A tryptophan set among hydrophobic and charged loop residues marked this site on the target, an endonuclease/exonuclease/phosphatase domain-containing protein. The binder was a helical minibinder of 65 residues.

Target sequence: MTTLKIATYNIHKGFSQFNRRVVLHELRERLRELDADILFLQEVQGEHTGHVQRHADYPSGPQHVFLADEFWAHHAYGMNAVYDEGHHGNAILSRFPIVQTFNKDVSAHRFESRGLLHCEVDMDGVRVHCLCAHFGLFAKGKRVQTRALVEYVLNEIPAGAPLLIAGDFNDWRNQLSLTLAHEIGVQDVFDRQEGKPARSFPSRVPLFRLDRIYVRGFKVQSCDVHIGGKWLRLSDHAALSAQLERQ

Starting binder: MLTEKDKRTIRAELRKAYAAQNLMAVSNLFKRVIAKKRKQGATLKDFRKIAQQFINLLFEAEEEQ

All structures and outcomes here were computed by a structure prediction model, not measured, and real binding may differ.

At the start, binder helix 3 lay against that tryptophan, Trp172. Helices 2 and 3 shared the target's Val205, Leu207 and Phe208, while helix 1 reached its Phe138. Each mutant was made from the best design so far, called the reference, and compared with it.

## Mutant 1: p.Lys31Leu

For p.Lys31Leu, predicted binding to the target was steady. On binder helix 2, Lys31 had formed a salt bridge with target Asp236 and rested against target Phe18 and Pro202. Leucine gave up the bridge, kept that packing and also reached target Gln17 and Phe201. The added packing may have offset the lost charge pair. Lys31 was retained.

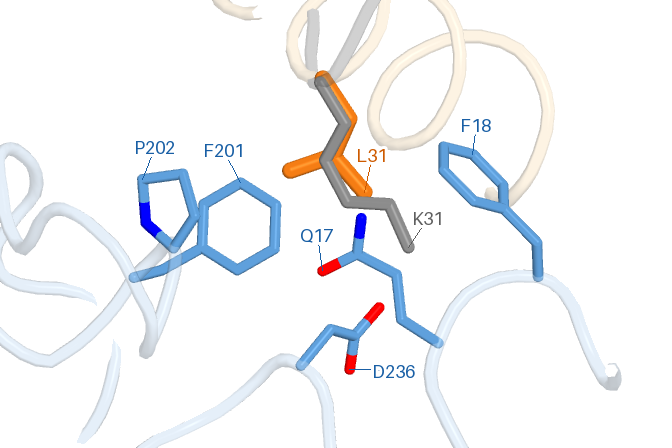
The p.Lys31Leu site, with the old side chain in gray, the new one in orange, and target Gln17, Phe18, Phe201, Pro202 and Asp236 in blue. Each close-up shows one of several predicted models, with close polar atoms joined by dashes; the discussion ignores those that don't recur across predictions.

## Mutant 2: p.Leu23Ser

Introduced into the binder, p.Leu23Ser gave a greatly improved predicted affinity. Leu23, on helix 2, had simply leaned on target Leu137. Serine kept that contact, hydrogen-bonded to the Leu137 backbone, and bonded to target Glu112 through both its side chain and its backbone. A small hydroxyl group probably satisfied polar partners that leucine could not.

Elsewhere, binder Val26, Ser27 and Phe54 gained packing against target Phe138, Phe201 and Trp172, respectively. Binder Asn28 left target Phe18, and binder Glu62 lost its hydrogen bond to target Ala139. This mutant became the reference.

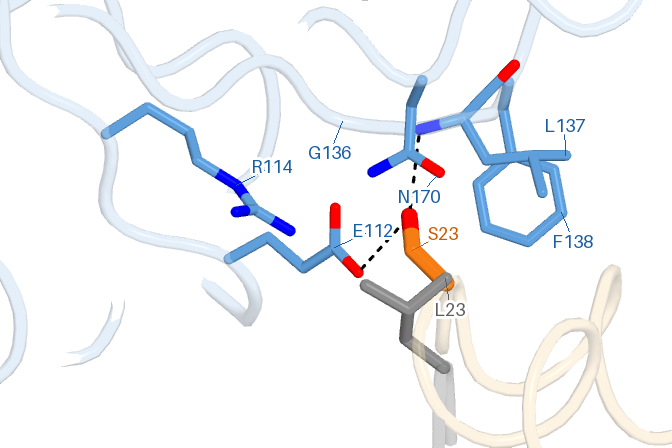
The p.Leu23Ser site with target Glu112, Arg114, Leu137 and Phe138.

## Mutant 3: p.Phe59Ile

The p.Phe59Ile variant was predicted to gain affinity for the target. Both side chains, on binder helix 3, lay against target Arg173, so the contacts did not explain the gain. An aromatic ring may have been bulkier than this spot comfortably allowed. Ile59 was carried forward.

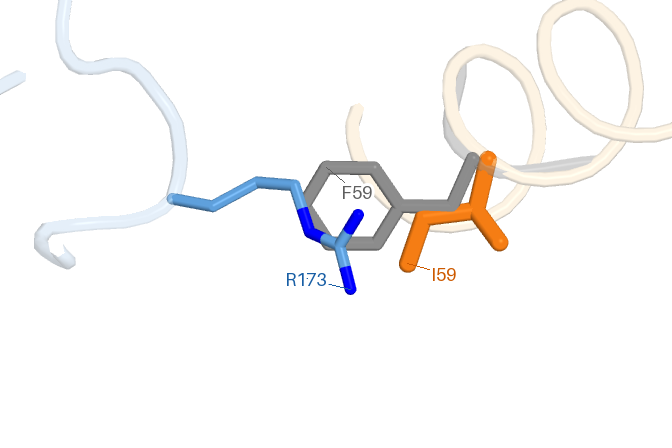
The p.Phe59Ile substitution beside target Arg173.

## Mutant 4: p.Ile55Leu

In the p.Ile55Leu variant, modelled recognition of the target was better. Ile55, on binder helix 3, had packed against target Trp172 and Phe208, whereas leucine only grazed these and Arg173. Closer contact was therefore no explanation. Moving the side-chain branch away from the backbone may have suited the helix or eased the fit beside the rings. Leu55 joined the reference.

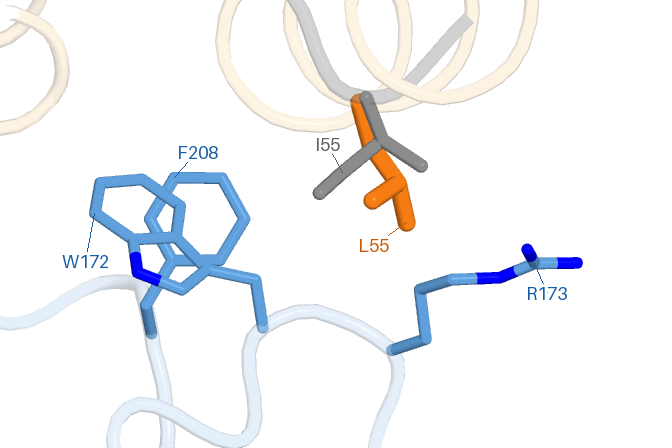
The p.Ile55Leu site with target Trp172, Arg173 and Phe208.

## Mutant 5: p.Ser23Glu

The p.Ser23Glu variant's affinity for the target was estimated to be close to that of the reference. Glutamate lost serine's hydrogen bonds to target Glu112 and brought a like charge near it. In exchange, it formed a salt bridge with target Arg114 and packed along Gly136, Leu137 and Phe138. Binder Gln21 drew away from target His109.

Serine and glutamate each hydrogen-bonded to the target's Leu137 backbone, which suggested a shared advantage over the original leucine. Ser23 stayed.

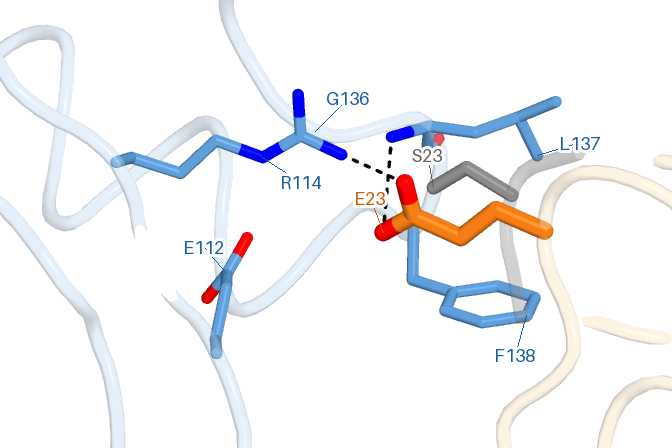
The p.Ser23Glu substitution among target Glu112, Arg114, Gly136, Leu137 and Phe138.

## Mutant 6: p.Ala17Leu

For p.Ala17Leu, computed binding to the target was much lower. Either residue at this helix 1 position only brushed target Phe138, but other contacts changed. Binder Ser23 gained packing on Phe138 while losing its hydrogen bond to the target's Leu137 backbone, and binder Gln21 and Phe30 parted from target Phe138 and Trp172, respectively. The larger side chain may have disturbed the interface indirectly, through the binder's own packing. Ala17 was kept.

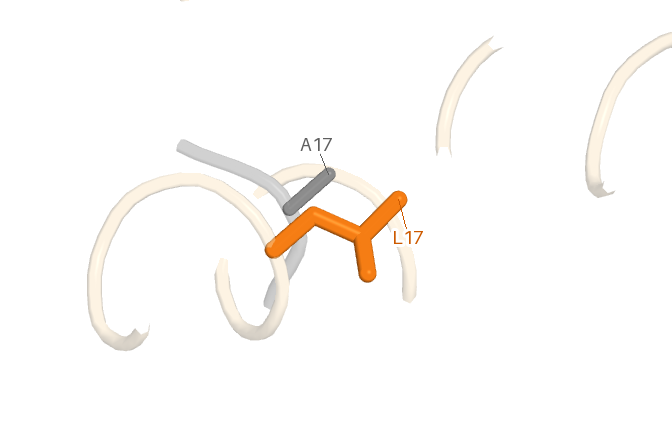
The p.Ala17Leu site, with no target residue near enough to be drawn.

## Mutant 7: p.Phe54Lys

Introduced into the binder, p.Phe54Lys severely compromised the expected affinity. Phe54, on helix 3, had rested against target Trp172. The lysine mutant could not be placed reliably on the target, leaving its contacts unknown. A flexible, charged chain was presumably a poor replacement for a ring against the indole. The reference was unchanged.

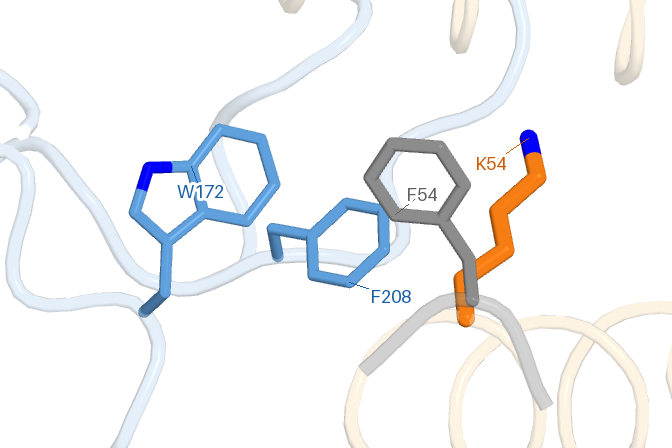
The p.Phe54Lys site with target Trp172 and Phe208.

## Mutant 8: p.Ile59Gln

The p.Ile59Gln variant was predicted to keep the affinity of the reference. Isoleucine's packing against target Arg173 gave way to a hydrogen bond from glutamine, and binder Arg38 no longer sat near the like charge of target Arg204. Arginine offers both an aliphatic stem and a polar tip, which may be why either of these medium-sized side chains served. Ile59 remained.

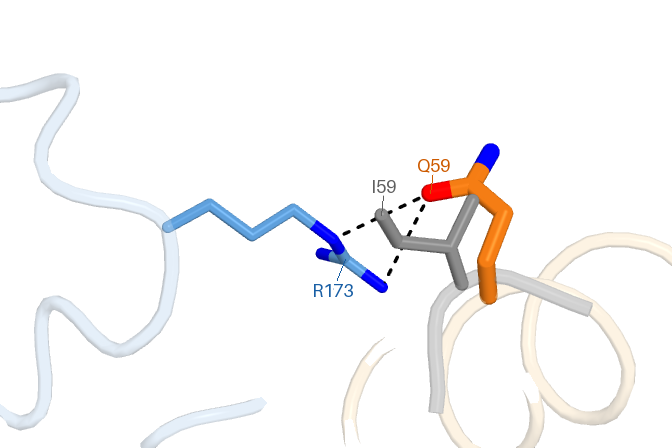
The p.Ile59Gln substitution next to target Arg173.

## Mutant 9: p.Phe30Asp

In the p.Phe30Asp variant, predicted recognition of the target was far poorer. From binder helix 2, Phe30 had nestled among target Trp172, Phe201, Pro202, Leu207 and Phe208. No dependable arrangement of the complex emerged with aspartate. It would probably have left this hydrophobic space unfilled while burying a carboxylate that prefers water. Phe30 was retained.

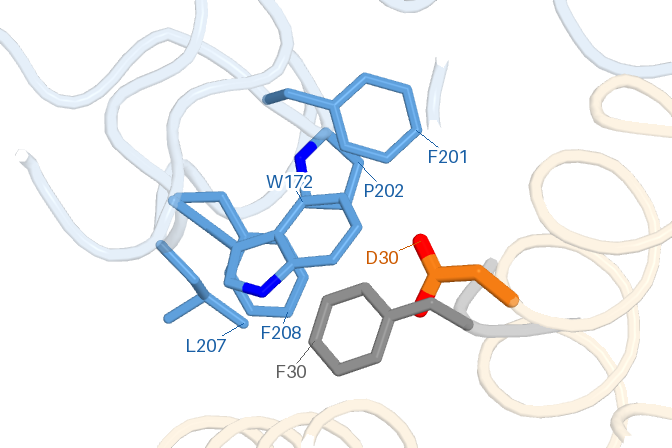
The p.Phe30Asp site with target Trp172, Phe201, Pro202, Leu207 and Phe208.

## Mutant 10: p.Ala51Tyr

The p.Ala51Tyr variant's affinity was estimated to be far lower than that of the reference. The methyl group of Ala51, on binder helix 3, had fitted against target Leu207 and Phe208. With tyrosine, the binder's position on the target became uncertain, most likely because a ring had no room where the helix ran so close to the loop. The substitution was dropped.

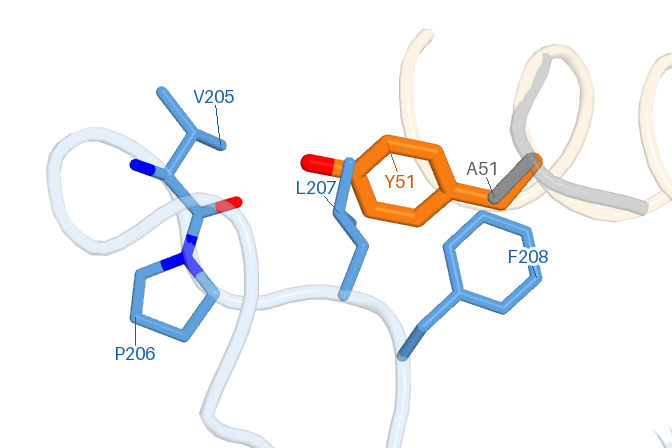
The p.Ala51Tyr variant laid onto the reference's pose, with target Val205, Pro206, Leu207 and Phe208.

## Mutant 11: p.Tyr18Val

For p.Tyr18Val, predicted binding to the target was higher. On binder helix 1, valine met target Phe138 as tyrosine had. Binder Glu62 now also packed against Phe138, while binder Leu58 lost contact with target Trp172. The smaller side chain may have let the binder settle better around Phe138, although the contacts left the cause open. This mutant became the reference.

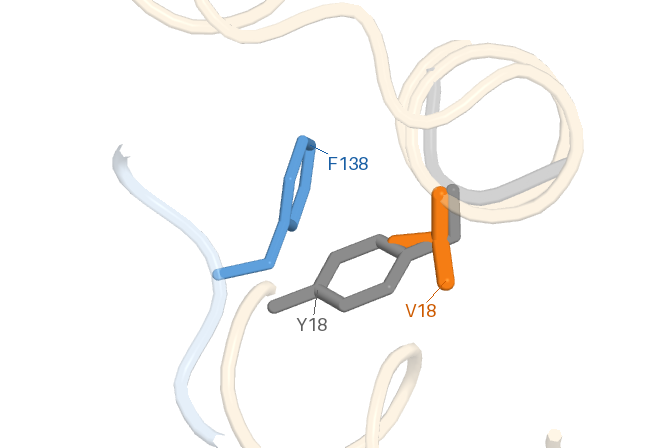
The p.Tyr18Val substitution beside target Phe138.

## Mutant 12: p.Glu62Asp

Introduced into the binder, p.Glu62Asp gave a reduced computed affinity. On helix 3, aspartate preserved glutamate's interactions with the target: packing on Phe138, a hydrogen bond to the Ala139 backbone and a salt bridge with Arg173. Binder Val26 and Leu58 even gained contact with target Trp172, and binder Glu63 paired with Arg173. These contacts did not account for the loss, though reaching the same partners with a shorter chain may have imposed strain. Glu62 stayed.

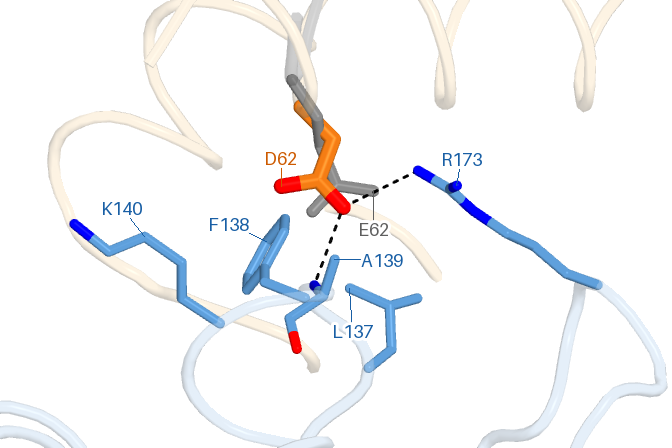
The p.Glu62Asp site with target Phe138, Ala139, Lys140 and Arg173.

## Mutant 13: p.Ala51Ile

The p.Ala51Ile variant was expected to lose much of its affinity for the target. Like alanine, isoleucine touched target Leu207 and Phe208, but the binder shifted. Its Leu44 met target Val205, and its Ser23 lost the hydrogen bonds to target Glu112 and Leu137. Together with the tyrosine result, this suggested that even hydrophobic bulk at position 51 pushed the binder out of place. Ala51 was kept.

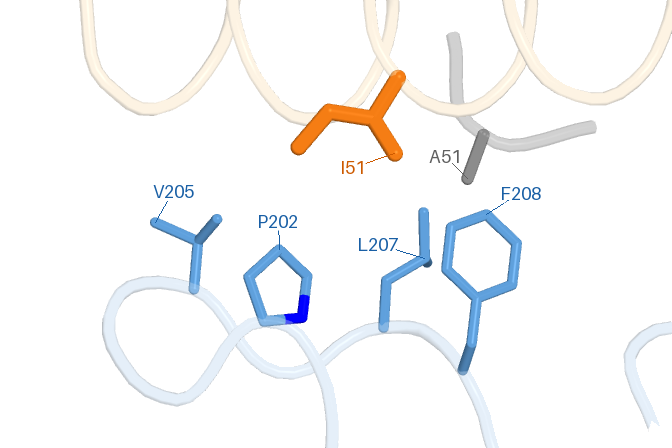
The p.Ala51Ile substitution among target Pro202, Val205, Leu207 and Phe208.

## Mutant 14: p.Phe47Tyr

In the p.Phe47Tyr variant, modelled recognition of the target was intact. Either ring, on binder helix 3, lay against target Val205 and Leu207. The added hydroxyl apparently neither disrupted this packing nor found a useful partner. The reference retained Phe47.

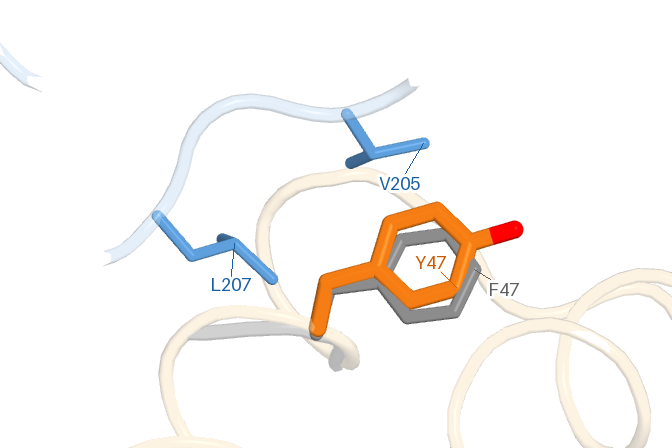
The p.Phe47Tyr site with target Val205 and Leu207.

## Mutant 15: p.Glu62Tyr

The p.Glu62Tyr variant's affinity was estimated to fall far below that of the reference. Binder Glu62 had linked target Phe138, the Ala139 backbone and Arg173, whereas tyrosine yielded no trustworthy bound structure. A bulky, neutral ring could not supply the salt bridge and may not have fitted. Taken with the aspartate result, this suggested that both charge and length mattered. Glu62 remained.

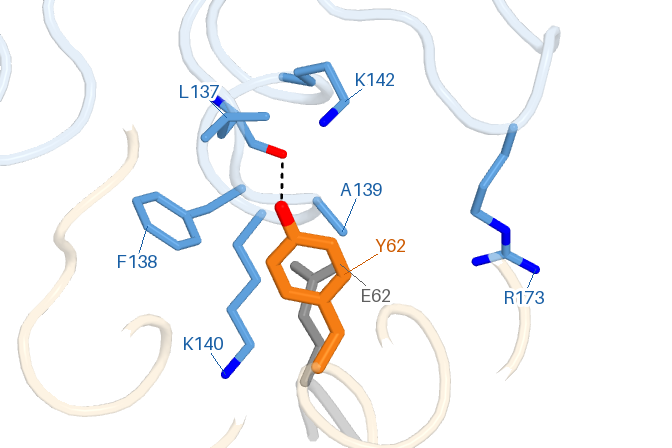
The p.Glu62Tyr site with target Leu137, Phe138, Ala139, Lys140, Lys142 and Arg173.

## Mutant 16: p.Ser27Phe

For p.Ser27Phe, predicted binding to the target was sharply lower. Ser27, on binder helix 2, had touched target Phe201. Phenylalanine reached target Leu137 and Trp172 as well, and binder Arg48 gained packing on target Arg199. However, binder Ser23 lost its hydrogen bonds to target Glu112, and binder Gln21 left target His109. The ring seemed to wedge the neighbouring polar contacts apart, costing more than its packing returned. Ser27 was kept.

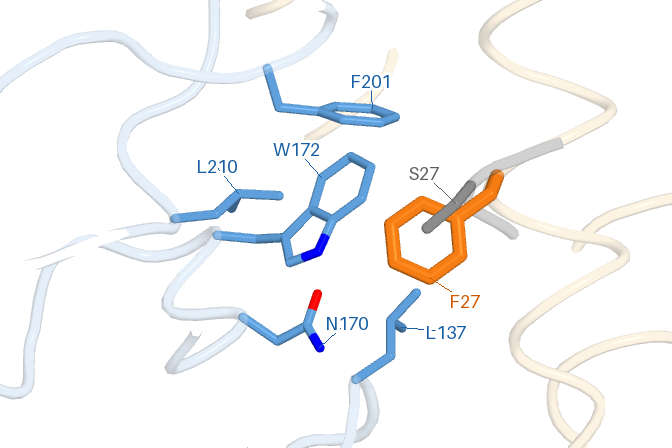
The p.Ser27Phe substitution among target Leu137, Asn170, Trp172, Phe201 and Leu210.

## The best design and what the predictions favored

The best design was mutant 11, carrying p.Tyr18Val + p.Leu23Ser + p.Ile55Leu + p.Phe59Ile. It was predicted to bind far better than the starting binder, and its interface was modelled with confidence.

Final binder: MLTEKDKRTIRAELRKAVAAQNSMAVSNLFKRVIAKKRKQGATLKDFRKIAQQFLNLLIEAEEEQ

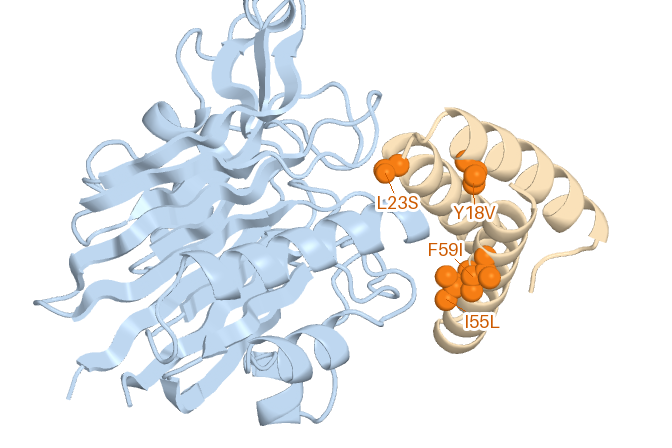
The whole final complex, with the target in pale blue, the binder in pale orange and the side chains that differ from the start as orange spheres.

The predictions favored a hydrophobic centre, with binder Phe30 among the target's nonpolar loop residues and binder Phe54 against target Trp172. Leucine was preferred to isoleucine at binder position 55, and valine to tyrosine at 18. Position 47 accepted phenylalanine or tyrosine, 31 lysine or leucine, and 59 isoleucine or glutamine in preference to phenylalanine.

Around that centre, they favored well-placed polar groups: serine or glutamate at binder position 23, able to hydrogen-bond to the target's Leu137 backbone, and glutamate at 62, spanning target Ala139 and Arg173. They disfavored charged replacements for the rings at binder positions 30 and 54, and a shorter or aromatic residue at 62. They also favored keeping binder Ala17, Ser27 and Ala51 small, since every larger side chain tried there was predicted to weaken binding greatly, even when it added contacts.